# Fitting a nanobody to a YraN family protein

An exposed strand offers backbone hydrogen bonds, but water already satisfies them. That is the problem at this site on a YraN family protein, where a strand lies near charged helices and a loop with greasy side chains. A binder must compensate for the water it displaces.

Target sequence: MSDPPTQFSDPFYLRRFPTDRRKIGKAYEMQAEKYLADKGYRILERNYCGSHGEIDRIARAADGTIVFVEVKARRTLGWGSGGEAVDSAKRRHIRLTARAYIYEKGLSFNGSFRFDVILFEKGQLIHIENAF

Starting nanobody: QVQLVESVGGLVQPGDSLRLSCAASGPISNIYITAWFRQVPGKEREFVSHITRDGDTYYADSVEGRFTISRDSAKRTVYLQMNTLAPEDTAAYYCAAMEIRRDGPYILRATVSWGQGTLVTVSS

In silico complex, binder last:
């Protein structure tokens, strides 16, 4: 069993240091990737960029579903509480970027796709499947 | 897996009230939070309100004071009472439930179930 990532227990330390924020964001993304791999996901893309934004990870679940993953740190509440973990503008950008990925890879838009969020809160990883 | 069924929405006049219900079936003991969202065609779904397992409620600024979320646990149903409706409230309304379970000492898994949506139209 993995120990909690103690370095992620203080989500407020990034608010003053943008460079530190990028380093911390990459650490959370790497940890989310390890978690996904341990659960049988195959990582297809890291930080996939389209004209409308980025998707932190694109993975294939064990059942073949293509999953678009947003990784968030420093959110204390899950989806739907005082503000979504991923706001509506970010969700729009993720959806548009996902469509660009589907087109680029020649995948069917009728295929199995899912949008997930992975949160890091109070020493815990929270994987929200089908988040939006 | 929890399944959600929304009540029929409706066509109403500005200033009217309408109550939506969201009935849950299946294993509801793991539901952490039930929420209402709404979507205007061409826009992303937006948060309206939620109620937690402990009964704590929260509302989007645009509806606070006019809408009330509540739960009847005996009927496995969450309600959205919408008062003082305005044309800007016209949307498809969706119920959502988040189930959470522990999947390790430091890992939580959440699964969101979405209702089919119900149309509320407030005439202009």
């Amino acid at each position: 069993m993995s120990d909690p990532p103690t370095q992620f227990s203080d989500p407020f330390y990034l608010r003053r240091f943008p460079t530190d924020r990028r380093k911390i964001g990459k650490a959370y993304e790497m940890q989310a990737e390890k978690y996904l791999a341990d659960k049988g996901y195959r990582i297809l893309e890291r930080n996939y960029c389209g004209s409308h934004g980025e998707i932190d990870r694109i993975a294939r679940a064990a059942d073949g579903t293509i999953v678009f993953v947003e990784v968030k740190a420093r959110r204390t509440l899950g989806w739907g509480s005082g503000g979504e973990a991923v706001d509506s503008a970010k969700r729009r950008h993720i959806r548009l970027t996902a469509r660009a990925y589907i087109y680029e890879k020649g995948l069917s838009f009728n295929g199995s796709f899912r949008f997930d969020v992975i949160l890091f809160e109070k020493g815990q990883l929270i994987h929200i499947e089908n988040a939006f | 897996q929890v399944q959600l069924v929304e009540s029929v929405g409706g066509l109403v006049q500005p200033g009217d009230s309408l109550r939506l219900s969201c009935a849950a079936s299946g294993p509801i003991s793991n539901i952490y939070i039930t929420a209402w969202f709404r979507q205007v065609p061409g826009k992303e779904r937006e948060f309206v309100s939620h109620i937690t397992r402990d009964g704590d409620t929260y509302y989007a600024d645009s509806v606070e004071g006019r809408f009330t979320i509540s739960r009847d646990s005996a009927k496995r149903t969450v309600y959205l009472q919408m008062n003082t409706l305005a044309p800007e409230d016209t949307a498809a309304y969706y119920c959502a439930a988040m189930e959470i379970r522990r999947d390790g000492p430091y890992i939580l898994r959440a699964t969101v179930s979405w209702g089919q949506g119900t149309l509320v139209t407030v005439s202009s």

All structures and effects here come from comparing computed models, with nothing measured. Numbering is sequential along each chain, following no antibody scheme. Each mutant is built on, and compared with, the best design so far: the template.

## 1. p.Met98Arg

Problem: How does p.Met98Arg affect binding?

Solution: Very negatively, the prediction says. In the binder's CDR3 loop, Met98 rests against target Trp79. Arginine keeps that contact and adds a hydrogen bond to the target's Leu77 backbone, but burying a charge here probably costs more than the bond repays.

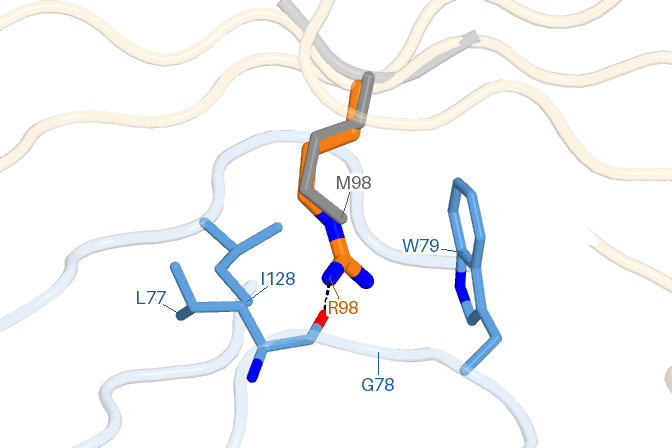
The p.Met98Arg site, with the old side chain gray, the new one orange, and target Leu77, Gly78, Trp79 and Ile128 blue. In every panel, a dashed line is a polar contact in that particular model; the text counts only contacts that most of the models share.

## 2. p.Tyr58Lys + p.Met98Lys + p.Tyr106Arg

Problem: If we make p.Tyr58Lys + p.Met98Lys + p.Tyr106Arg, do we lose affinity?

Solution: Yes, predicted affinity falls sharply. Lys58 in CDR2 only grazes the target, while CDR3 position 106 loses contact with target Pro4. Lys98 again sets a charge against target Trp79, a plausible culprit, though the edits cannot be separated.

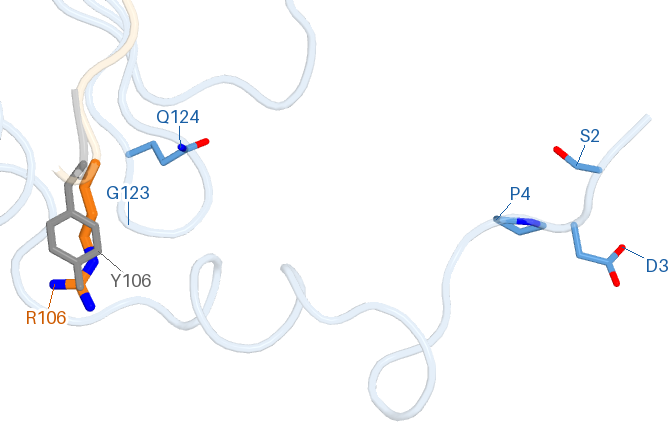
The p.Tyr106Arg edit with target Pro4, Gly123 and Gln124.

## 3. p.Arg102Phe

Problem: How would binding shift with p.Arg102Phe?

Solution: It is predicted to weaken greatly. Arg102 in CDR3 merely brushes target Gln124, and phenylalanine finds no lasting partner. The contacts do not explain so large a loss.

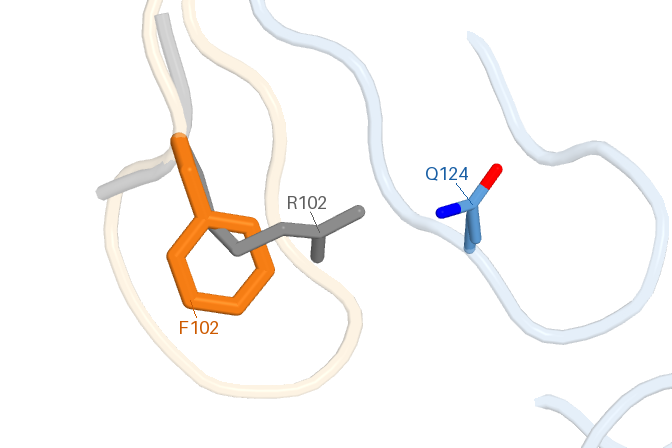
The p.Arg102Phe edit with target Gln124.

## 4. p.Ala110Lys

Problem: Is p.Ala110Lys likely to harm binding?

Solution: Yes, severe harm is predicted. Ala110 in CDR3 pairs its backbone with target His127 and Glu129 and nestles against Ile128. With lysine, the nanobody cannot be placed reliably, perhaps because the long side chain has no room.

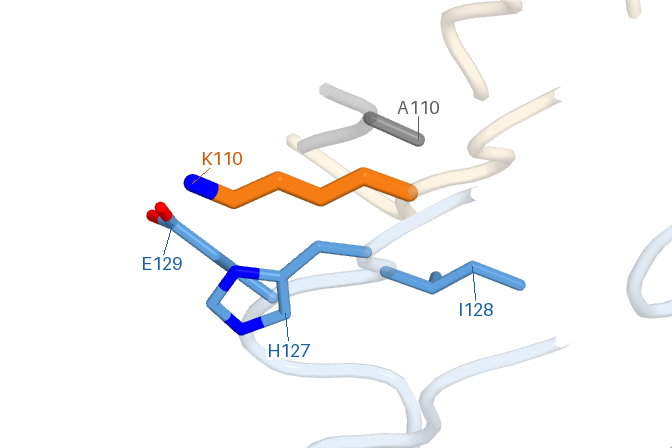
The p.Ala110Lys mutant laid onto the template's pose, with target His127, Ile128 and Glu129.

## 5. p.Leu108Pro

Problem: What impact does p.Leu108Pro have on binding?

Solution: A strongly negative one, as modelled. Leu108 in CDR3 hydrogen-bonds to the backbone of target Leu125 and His127 and touches Ile126. The mutant's placement is uncertain, but proline lacks an amide hydrogen and probably breaks this pairing.

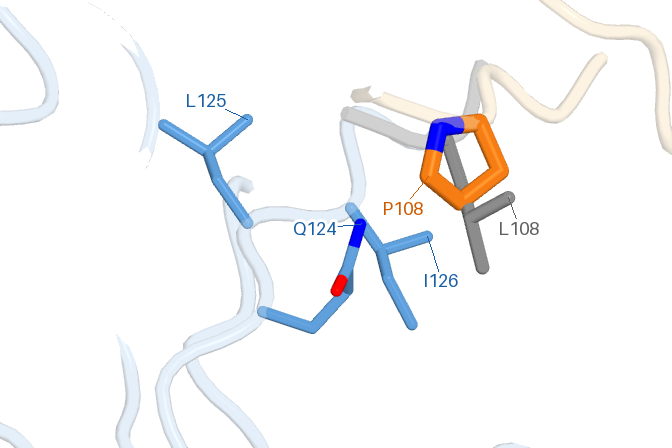
The p.Leu108Pro edit with target Gln124, Leu125 and Ile126.

## 6. p.Ile100Val

Problem: Does p.Ile100Val cost us affinity?

Solution: No, we gain predicted affinity. Ile100 in CDR3 has no consistent partner, whereas valine meets target Leu77. Framework Glu44 also picks up target Ser88. The shorter side chain may let the loop settle closer, and this mutant becomes the template.

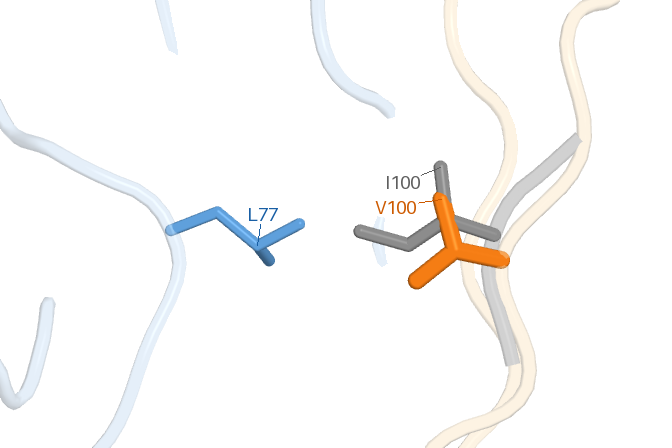
The p.Ile100Val edit with target Leu77.

## 7. p.Ile107Asp

Problem: How would binding change if the nanobody took on p.Ile107Asp?

Solution: It is expected to weaken markedly. Ile107 in CDR3 lies against target Tyr35. Aspartate retains that contact, reaches target Leu125 and forms a salt bridge with Lys39. Stripping water from its charge may outweigh those additions.

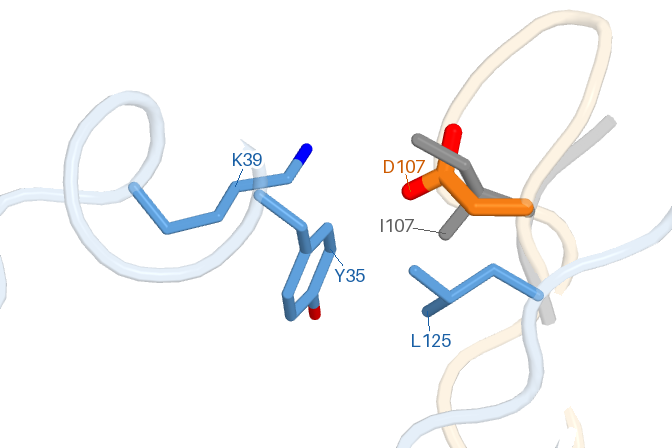
The p.Ile107Asp edit with target Tyr35, Lys39 and Leu125.

## 8. p.Val112His

Problem: Should we expect p.Val112His to hurt binding?

Solution: Yes, badly, by the prediction. Val112 in CDR3 touches target Trp79 while its backbone bonds to Glu129 and Asn130. Histidine yields no trustworthy arrangement of the complex, possibly because a polar ring fits this spot poorly.

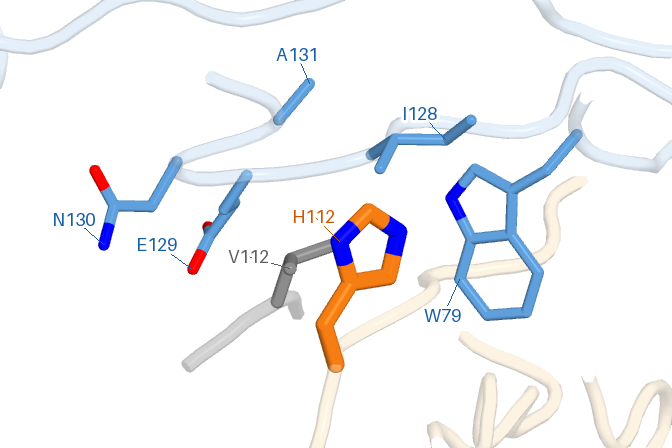
The p.Val112His edit with target Trp79 and Ile128 through Ala131.

## 9. p.Ala96Phe

Problem: How would you describe the effect of p.Ala96Phe on binding?

Solution: Negative, as computed. Ala96, at the base of CDR3, touches target Trp79. Phenylalanine loses that contact, the nanobody shifts, and its Ala35, Phe37 and Phe47 also part from Trp79. The added ring seems to crowd the tryptophan out, and new contacts with target Glu84 and Ile128 do not compensate.

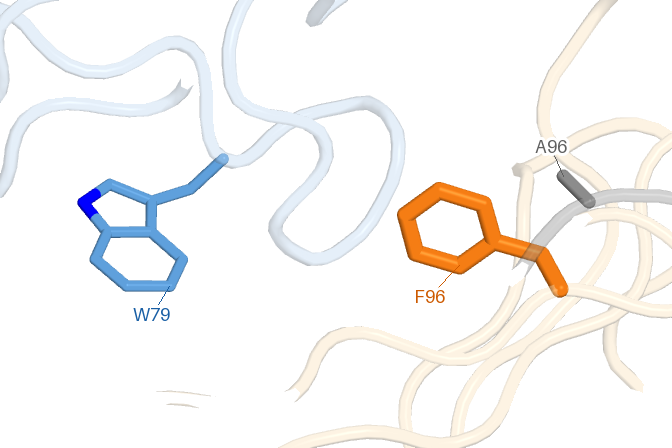
The p.Ala96Phe edit with target Trp79.

## 10. p.Ala110Phe

Problem: If we make p.Ala110Phe, does affinity drop?

Solution: Yes, modelled affinity drops steeply. Phenylalanine preserves the backbone pairing and reaches beyond target Ile128 to Leu77 and Ile126. However, binder Val100 loses Leu77 and binder Leu108 loses Ile126, suggesting that bulk here displaces its neighbours.

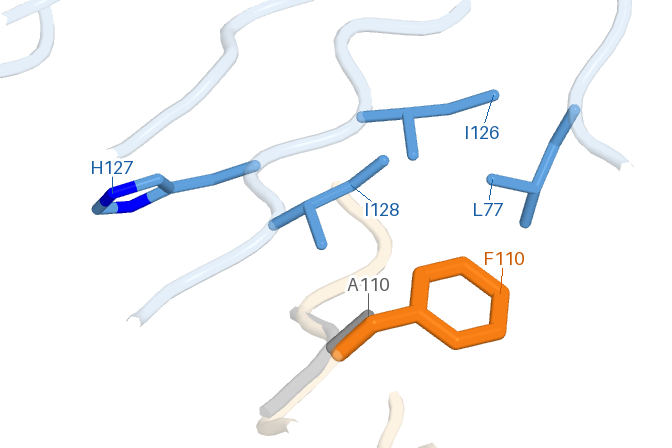
The p.Ala110Phe edit with target Leu77, Ile126, His127 and Ile128.

## 11. p.Tyr106Arg + p.Arg109His + p.Val112Leu

Problem: Which way would p.Tyr106Arg + p.Arg109His + p.Val112Leu move binding?

Solution: It is predicted to become far weaker. Within CDR3, position 106 keeps its backbone pairing, while His109 trades a salt bridge with target Glu129 for a hydrogen bond. Leu112 adds packing against target Asn130 and Ala131, but framework Trp114 loses its bond to Asn130. Either loss could matter, and neither is isolated.

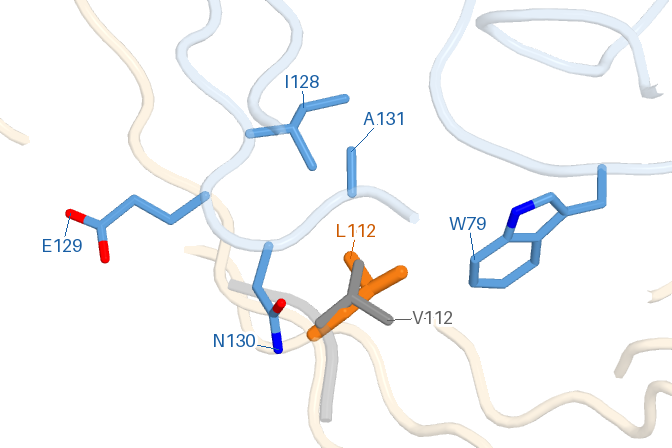
The p.Val112Leu edit with target Trp79 and Ile128 through Ala131.

## 12. p.Thr111Arg

Problem: Is p.Thr111Arg likely to harm binding?

Solution: No, it is predicted to help. Thr111 in CDR3 hardly reaches target Glu129, whereas the longer, positive arginine forms a salt bridge with it, the likely source of the gain. Binder Arg109 also acquires a hydrogen bond to target Tyr35. The edit joins the template.

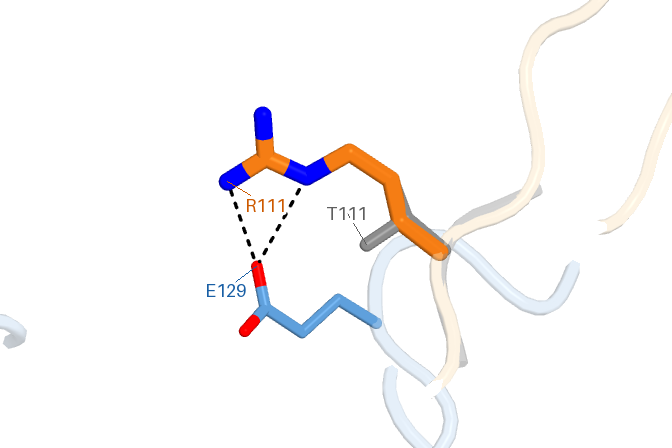
The p.Thr111Arg edit with target Glu129.

## 13. p.Ile28Thr + p.Tyr58Lys + p.Leu108Ile

Problem: What is the impact of p.Ile28Thr + p.Tyr58Lys + p.Leu108Ile on binding?

Solution: Positive, the prediction says. Position 28 in CDR1 makes no stable contact before or after. Lys58 keeps tyrosine's contact with target Ser81 but drops Gly80. Ile108 preserves leucine's backbone pairing and packing, and binder Pro105 gains a backbone hydrogen bond to target Gln124. No single edit can claim the credit, and all three enter the template.

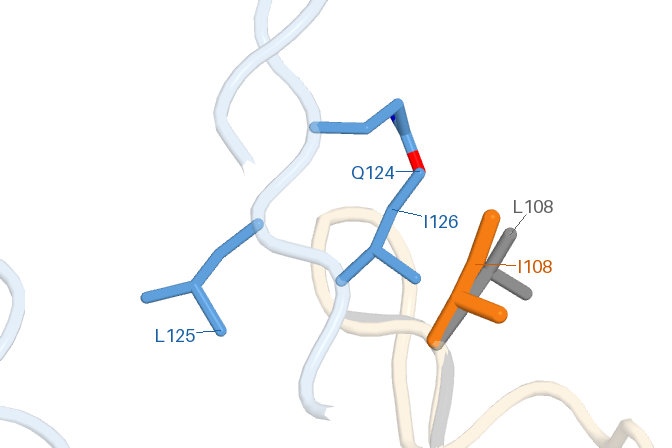
The p.Leu108Ile edit with target Gln124, Leu125 and Ile126.

## 14. p.Tyr106Gln + p.Arg109Asp + p.Ala110Ser

Problem: Do we lose affinity with p.Tyr106Gln + p.Arg109Asp + p.Ala110Ser?

Solution: Yes, computed affinity falls a long way. Ser110 keeps alanine's contacts, but Gln106 loses the backbone bond to target Leu125, and Asp109 gives up target Tyr35 and Glu129. Binder Asp103 also loses its salt bridge to target Lys39. Repulsion between Asp109 and Glu129 may contribute, though that edit is not tested alone.

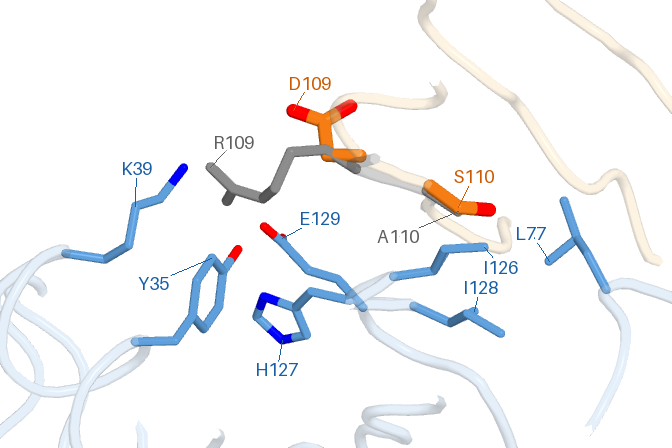
The p.Arg109Asp + p.Ala110Ser edits with target Tyr35, Lys39, Leu77 and Ile126 through Glu129.

## 15. p.Val112Asn

Problem: How would binding respond to p.Val112Asn?

Solution: It is expected to weaken. Asparagine keeps valine's contacts and adds hydrogen bonds to the backbone of target Asn130 and Ala131. Even so, a compact nonpolar group seems a better neighbour for target Trp79.

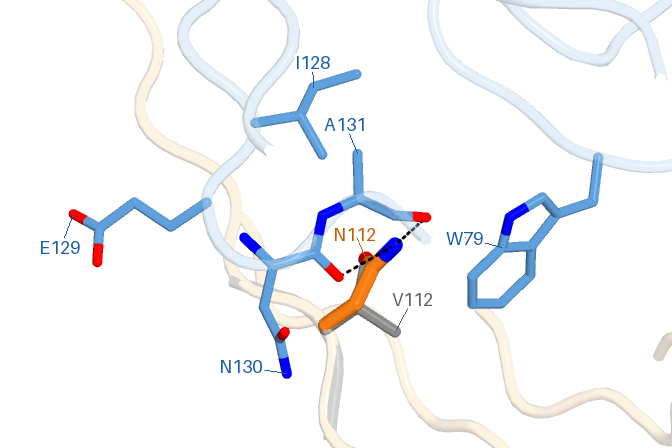
The p.Val112Asn edit with target Trp79 and Ile128 through Ala131.

## The resulting design

Mutant 13 is the best overall, carrying p.Ile28Thr + p.Tyr58Lys + p.Ile100Val + p.Leu108Ile + p.Thr111Arg. Its predicted binding is far better than the starting nanobody's, and its interface is modelled with confidence.

Final sequence: QVQLVESVGGLVQPGDSLRLSCAASGPTSNIYITAWFRQVPGKEREFVSHITRDGDTKYADSVEGRFTISRDSAKRTVYLQMNTLAPEDTAAYYCAAMEVRRDGPYIIRARVSWGQGTLVTVSS

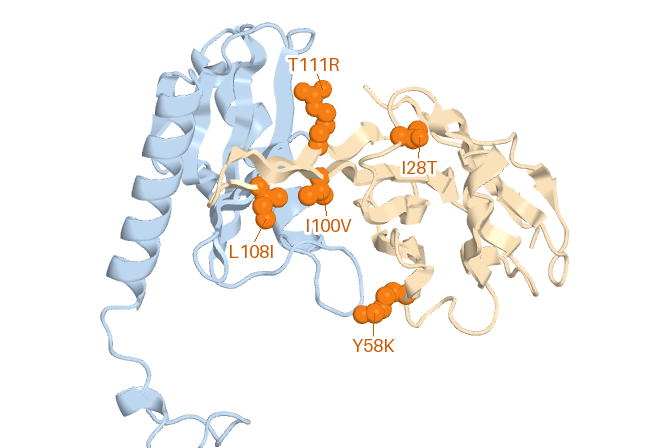
The final complex, with the target pale blue, the binder pale orange, and side chains that differ from the start as orange spheres.

## What this target wants

The predictions favor a CDR3 that pairs with the target's strand through the backbones of binder positions 106, 108, 110 and 112. That means leucine or isoleucine at 108, little alanine at 110 and compact valine at 112. Between them, hydrophobic Ile107 suits target Tyr35, and arginines at 109 and 111 complement target Glu129.

Around target Trp79 and Leu77, they favor a nonpolar cradle that includes binder Phe37, Phe47, Met98 and Val100, with position 96 kept small. Binder Arg102 also appears worth keeping, for unclear reasons.

They disfavor proline in the paired strand, bulk at 96 or 110, positive charge at 98, negative charge at 107 and polar groups at 112. At these greasy spots, an added hydrogen bond or salt bridge can still leave predicted binding weaker.